The target is protocatechuate 3,4-dioxygenase subunit alpha.

Target sequence: MSERLGLTPAQTVGPYLHIGLRWPDGPYVVPQGTPGAFWIRGRIVDGAGQPVVDALVESWQADPDGRFDHPDDPRGARPASVPGFRGFGRSETDAAGEYALLTVKPGPLPTPDGGTEAPHLTLSVFARGLLHRLVTRIYFPDEPAANAADTVLAGVDADRRDTLLATPAPDGLRFDIRLQGDHETVFFAV

Starting minibinder: RYYQLPYTPDMLMFIQNEIKVTRRRLAQLDPDDEEDRDDWDFFMWLLEYLLADRAKTKRELAR

A model of the two together, with the target as the first chain:
Amino acid sequence: MSERLGLTPAQTVGPYLHIGLRWPDGPYVVPQGTPGAFWIRGRIVDGAGQPVVDALVESWQADPDGRFDHPDDPRGARPASVPGFRGFGRSETDAAGEYALLTVKPGPLPTPDGGTEAPHLTLSVFARGLLHRLVTRIYFPDEPAANAADTVLAGVDADRRDTLLATPAPDGLRFDIRLQGDHETVFFAV
Amino acid sequence: RYYQLPYTPDMLMFIQNEIKVTRRRLAQLDPDDEEDRDDWDFFMWLLEYLLADRAKTKRELAR
């Protein structure tokens, strides 16, 4: 065995391309067992309502204090107050079009103009048939005042803002993504 | 229909992490193994896309 973890060839066997060594911590923005952690789960569907089974979902968020442990944070990098917090998650959709991310609630973020963005995650969605990154945000249902004050949400047509709002679920929150159609999720140009 | 998200340092941080984990994934794939080839091609395309996005994001943040 070439590493301390002792991975074996049988765990990486050929015809199942999504098994093995490539992402042992992918969906875990925080480690399993982290106090206060919850799942964000959702289904990605296309314009015909069919599950999108080849999508890669990536997420980015601040820690619960609204800080990043990253050299590009203009306020300086700061170790997160949650042990093992990565701020980043990656999840491929399964055969039902479902993705899942284990995380903790992010804190709000100051804006350069003195305001505050509500607690949120930023998601990117990639799929093998798409040529472009799809970017959206997950806002929290228990933050009505912060959401009402968020300038990004204020710029979205009022009848579409609900597509950016997660809903309660037994083990956390649910956030479905609709790529096209009457209830299409709001996506952002970047 | 798309809405404009302001360019922010946290988007740059996001792209930097996406590049990092994509490179780590590619390091675990063998492009000569037929079982890995589709994933290799996808993540090579993704890496090139992210590098272009990073360059664009840096330019926009500098404006």

All structures and binding effects here are computed predictions; none are measured.

Problem: The starting design is the first template, the best design so far. Could F14L+Y49R+D53S cost it some of its grip on the target?

Solution: Yes, the predicted grip loosens greatly. In the binder's first helix, Phe14 fills a site lined by target Glu58 to Trp60, Phe88 and Thr122 to Ser124; leucine reaches only Trp60 and Thr122. In its second helix, Arg49 gives up tyrosine's packing, and Ser53 loses a salt bridge to target Arg133. Any of these losses could contribute.

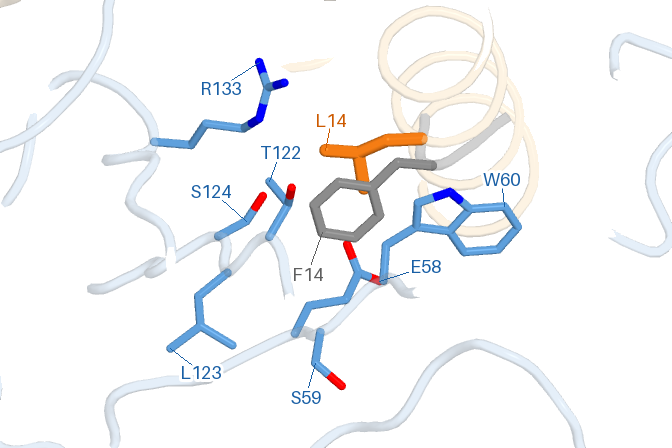
F14L, with the old side chain gray, the new one orange, and target residues including Trp60 and Thr122 blue. Each close-up shows one of several predicted models, with close polar atoms joined by dashes; the description keeps to bonds found in a majority of the models.

Problem: What happens to affinity when D10V+I15W+V21F is introduced?

Solution: Predicted affinity falls. In the binder's first helix, position 10 loses its backbone hydrogen bond to target Trp60, Trp15 reaches target Val190, and Phe21 keeps target Phe88 but leaves Arg90. The binder shifts, perhaps to accommodate the larger rings.

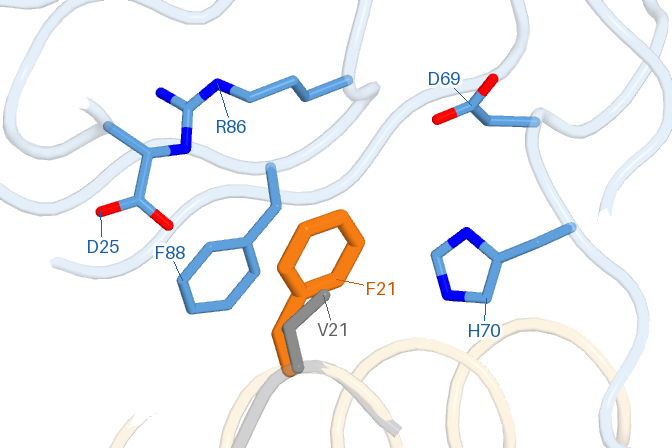
V21F near target Arg86 and Phe88, with the old binder overlaid on the new pose.

Problem: Say whether Y3R+E18G+Y49W hurts or helps binding.

Solution: Neither, in the prediction. Arg3, in the binder's opening loop, loses tyrosine's packing and its hydrogen bonds to target Asp157. Gly18 sheds both a repulsion from target Glu58 and a salt bridge to Arg133, while binder Trp49 keeps some packing. The pose shifts and binder Tyr2 meets target Val156 and Val186, possibly compensating.

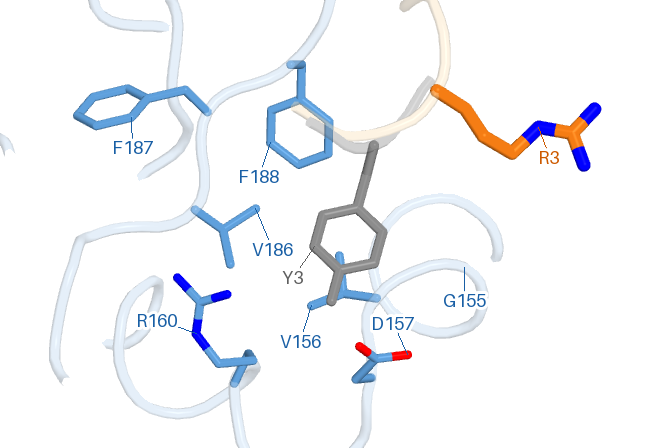
Y3R beside target Val156, Asp157 and Phe188.

Problem: Following E18Q+Y49I, how does the mutant compare with the template?

Solution: It is predicted to bind better and becomes the template. Binder Glu18 pairs with target Arg133 but sits near the negative Glu58. Neutral glutamine instead hydrogen-bonds to target Glu58 and Ser124. Binder Ile49 makes less contact than tyrosine, so Gln18 is the likelier source of the gain, though neither is tested alone.

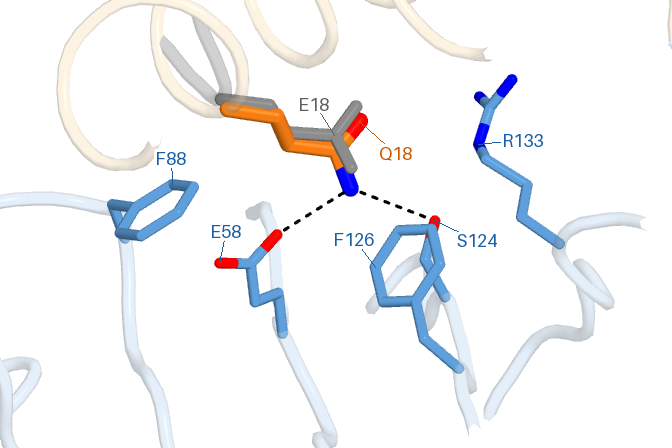
E18Q among target Glu58, Ser124 and Arg133.

Problem: Could L5M+D39L loosen the binder's grip?

Solution: No, the modelled grip stays about as before. Met5 in the binder's loop keeps target Arg137 and Phe188 but loses the backbone hydrogen bond to Ala189. In the binder's second helix, Leu39 trades a salt bridge to target Arg128 for contact with Leu17 and Gly20.

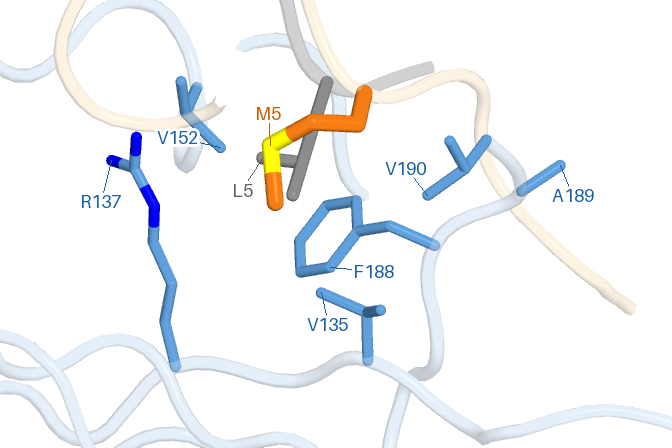
L5M near target Arg137, Val152 and Phe188.

Problem: How does affinity respond to M13Y+I15Q+K56Y?

Solution: Computed affinity holds steady, although the pose moves. Binder Tyr13 keeps methionine's neighbours and adds hydrogen bonds to the backbone of target Asp72 and Asp73. Binder Gln15 and Tyr56 make no lasting contact, and losing lysine's hydrogen bond to target Val190 may offset those additions.

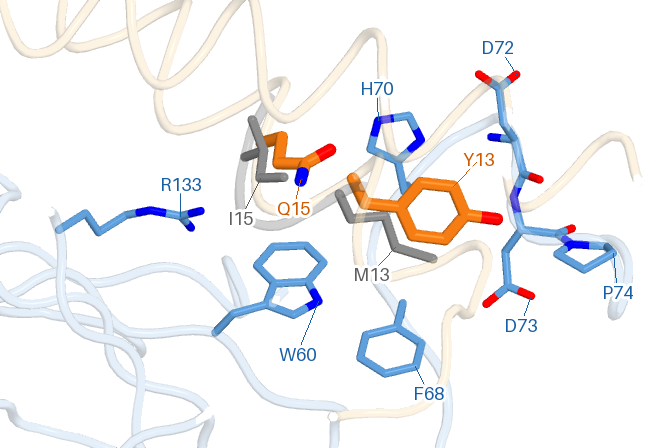
M13Y+I15Q with target Trp60, Asp72, Asp73 and Arg133.

Problem: Does Q4K+L5I+R24E hurt or help binding?

Solution: Neither, as modelled. Binder positions 4 and 5 lose their hydrogen bonds to target Ala189, though Ile5 still rests against target Val152 and Phe188. Binder Arg24 only grazes the target, so glutamate there has little contact to lose.

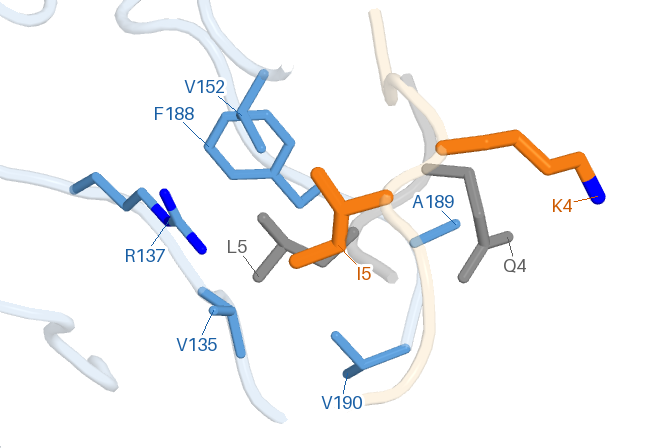
Q4K+L5I beside target Val152, Phe188 and Ala189.

Problem: After L5P+D10E+V21I, how does binding compare with the template's?

Solution: Predicted binding is comparable. The binder's longer Glu10 hydrogen-bonds to target His120 and Thr122 and pairs with Arg137, but approaches the negative Glu117. Binder Ile21 adds contact with target Arg90. Pro5, lacking an amide hydrogen, loses the backbone bond to target Ala189. Gains and losses may cancel.

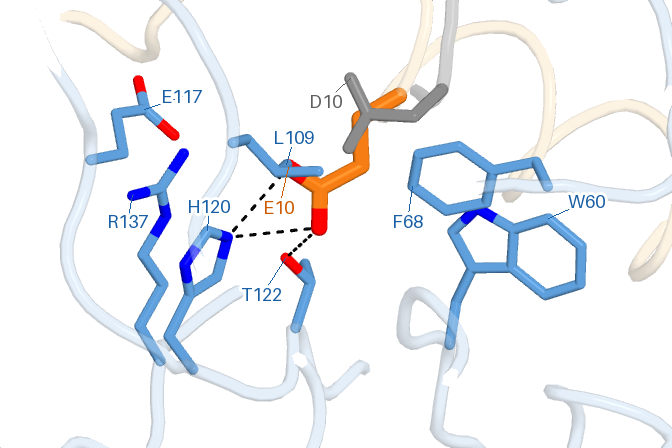
D10E among target Glu117, His120, Thr122 and Arg137.

Problem: Could N17E+R25T+D39E cost the binder some grip?

Solution: No, the predicted grip tightens, and this mutant becomes the template. Where binder Asn17 touches only target Phe88, glutamate adds Trp60 and a hydrogen bond to His70. Binder Thr25 replaces an unengaged arginine and hydrogen-bonds to target Arg90. Position 39 moves its salt bridge from target Arg128 to Arg22. The credit cannot be divided among the edits.

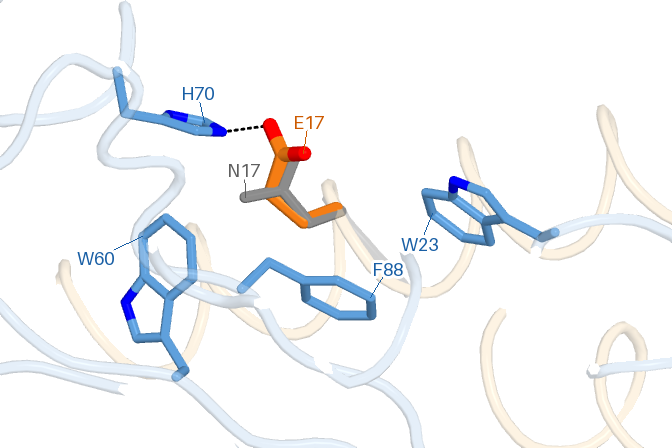
N17E beside target Trp60, His70 and Phe88.

Problem: What happens to affinity with D10E+L46A?

Solution: Predicted affinity rises, and both edits join the template. Binder Glu10 again hydrogen-bonds to target His120 and Thr122, while the smaller Ala46 in the second helix still touches target Phe126. Binder Leu5 regains its backbone bond to target Ala189. D10E brings no net gain in the earlier mutant, so the surrounding edits appear to matter.

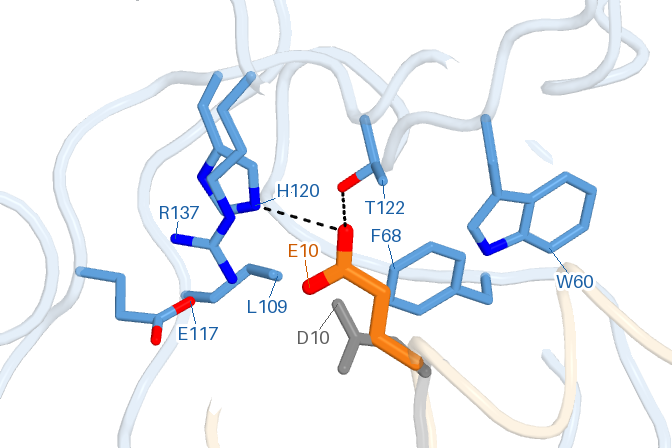
D10E near target Phe68, His120 and Thr122.

Problem: Say whether Y2E+L5P hurts or helps binding.

Solution: Neither is predicted. Binder Tyr2 hardly engages the target, and its replacement leans on target Ala189. Binder Pro5 again gives up the backbone hydrogen bond but lies against target Phe188, Ala189 and Val190, which may suffice.

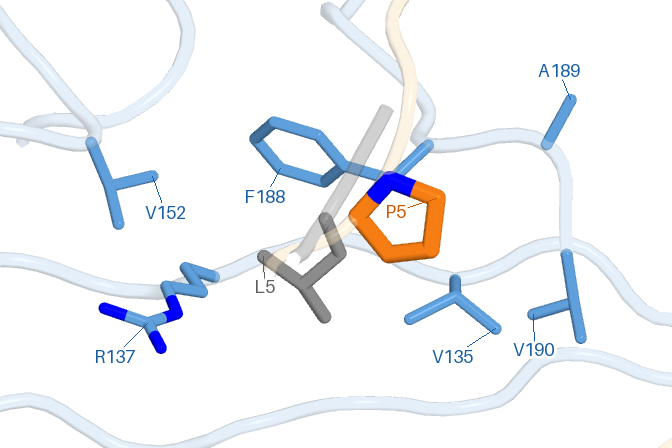
L5P beside target Phe188, Ala189 and Val190.

Problem: Following E17P+V21A+D53P, how does the mutant compare with the template?

Solution: It is predicted to bind far worse. Binder Pro17 loses the hydrogen bond to target His70, and Pro53 loses the salt bridge to target Arg133, whereas Ala21 keeps valine's partners. Proline also interrupts helical hydrogen bonding, so placing one in each helix plausibly strains the binder.

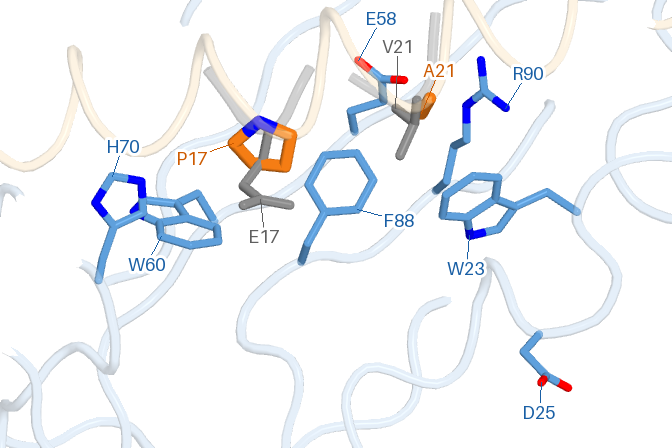
E17P+V21A with target Trp60, His70, Phe88 and Arg90.

Problem: Could Y2A+E10R+V21Y weaken the binder's grip?

Solution: No, the computed grip is much the same. Binder Arg10 trades the hydrogen bonds to target His120 and Thr122 for a salt bridge to Glu117, but nears the positive Arg137. With both charges nearby, this site seems to offer either sign a compromise. Binder Tyr21 keeps target Phe88, and Ala2 makes no persistent contact.

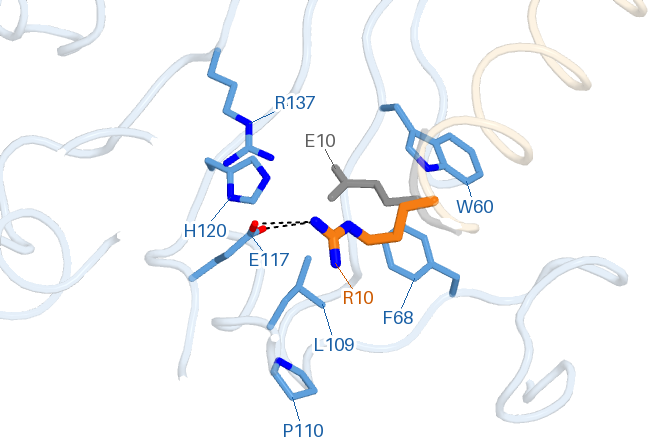
E10R with target Leu109, Glu117 and Arg137.

Problem: What does introducing Y2E+E17Q do to affinity?

Solution: Modelled affinity holds steady. Binder Gln17 stays against target Trp60 and Phe88 without bonding to His70, suggesting that this hydrogen bond is dispensable. Binder Glu2 finds no stable partner.

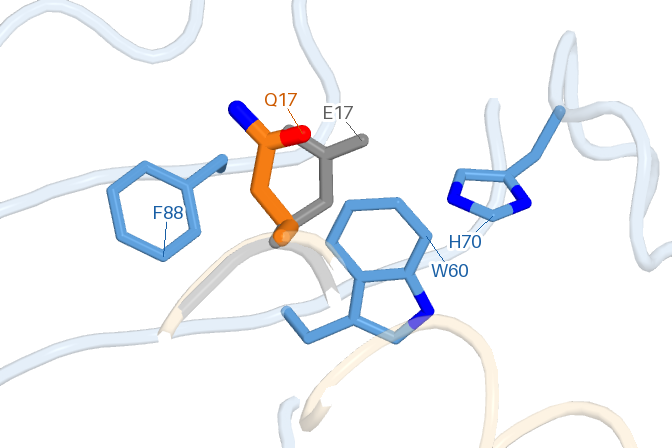
E17Q near target Trp60, His70 and Phe88.

Problem: Does Y3Q+L12N hurt or help binding?

Solution: Neither, by prediction. Binder Gln3 covers less surface than tyrosine, but retains target Gly155, Phe188 and the backbone pairing with Ala189, and adds a hydrogen bond to the Val152 backbone. Binder position 12 only brushes target Asp72 with either side chain.

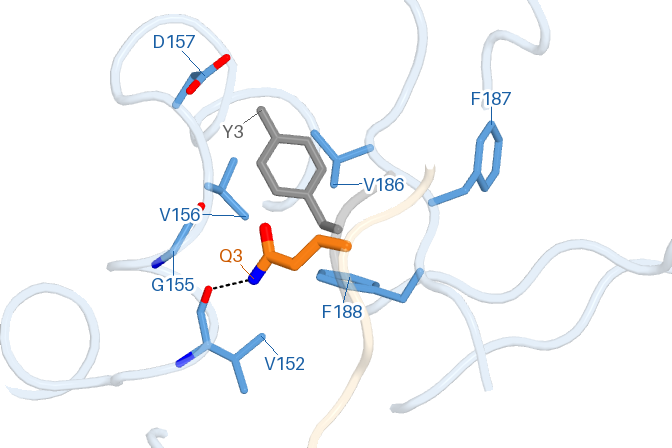
Y3Q beside target Val152, Gly155 and Phe188.

Problem: With Q4Y+V21Y, how does binding compare with the template's?

Solution: It is expected to be comparable. Binder Tyr4 touches target Ala189 without glutamine's hydrogen bond. Binder Tyr21 rests on target Phe88 and bonds through its backbone to Arg90. A ring appears to fit here, so bulk at 21 alone is unlikely to explain the earlier V21F mutant.

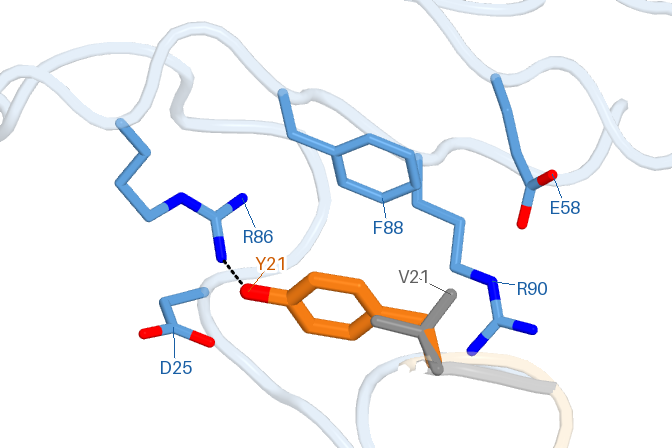
V21Y among target Arg86, Phe88 and Arg90.

Problem: Could E17I+F42P cost the binder some of its grip?

Solution: Yes, the predicted grip loosens. Binder Ile17 keeps its packing but cannot hydrogen-bond to target His70. In the binder's second helix, Phe42 covers target Leu56, Phe126, Ala127 and Arg128; proline abandons them for target Pro15 and Tyr16. Since the E17Q mutant tolerates losing the same hydrogen bond, F42P is the likelier cause, though it is not isolated.

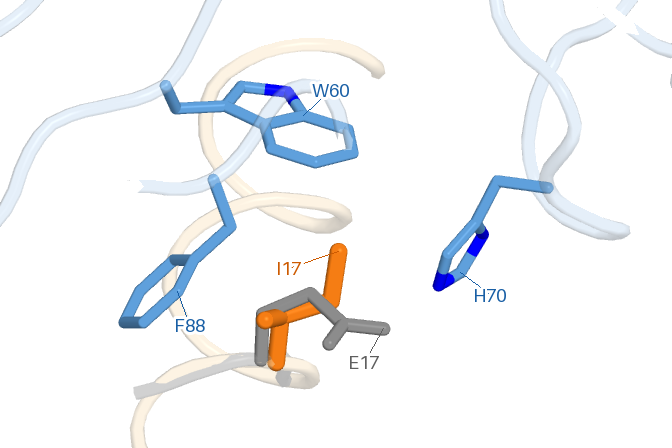
E17I beside target Trp60, His70 and Phe88.

The best design overall carries D10E+N17E+E18Q+R25T+D39E+L46A+Y49I and is predicted to bind far better than the start, with a confidently modelled interface.

Final sequence: RYYQLPYTPEMLMFIQEQIKVTRRTLAQLDPDDEEDRDEWDFFMWALEILLADRAKTKRELAR

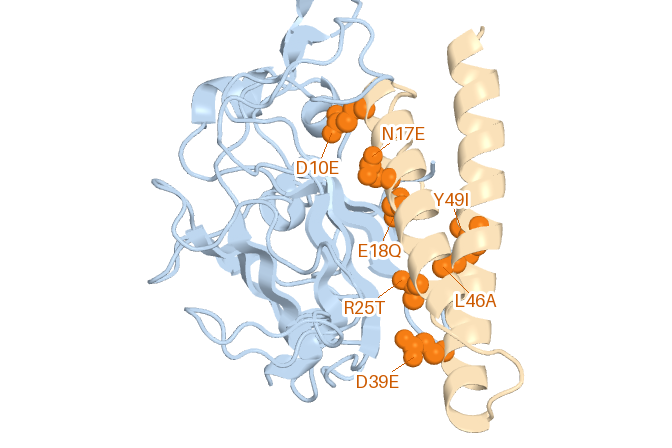
The final complex, with the target pale blue, the binder pale orange, and side chains that differ from the start as orange spheres.

The predictions favor a binder that packs both helices against the target's aromatic residues. Binder Met13 and Phe14 sit around target Trp60, while binder Phe42, Trp45, Ile49 and Leu50 cover target Phe126, with alanine sufficient at 46.

Around this core they favor matched polar groups: neutral Gln18 facing target Glu58 and Ser124, Thr25 at target Arg90, Glu39 at target Arg22, and Asp53 at target Arg133. Long polar side chains suit binder positions 10 (glutamate or arginine) and 17 (glutamate or glutamine). The opening loop, lying along target Phe188 to Val190, accepts varied side chains, as does binder position 21.

They disfavor mutants that put proline at helical positions 17, 42 or 53, shrink binder Phe14 or Phe42, or remove the Asp53 salt bridge. Because every mutant combines edits, each of these single-position preferences remains an inference.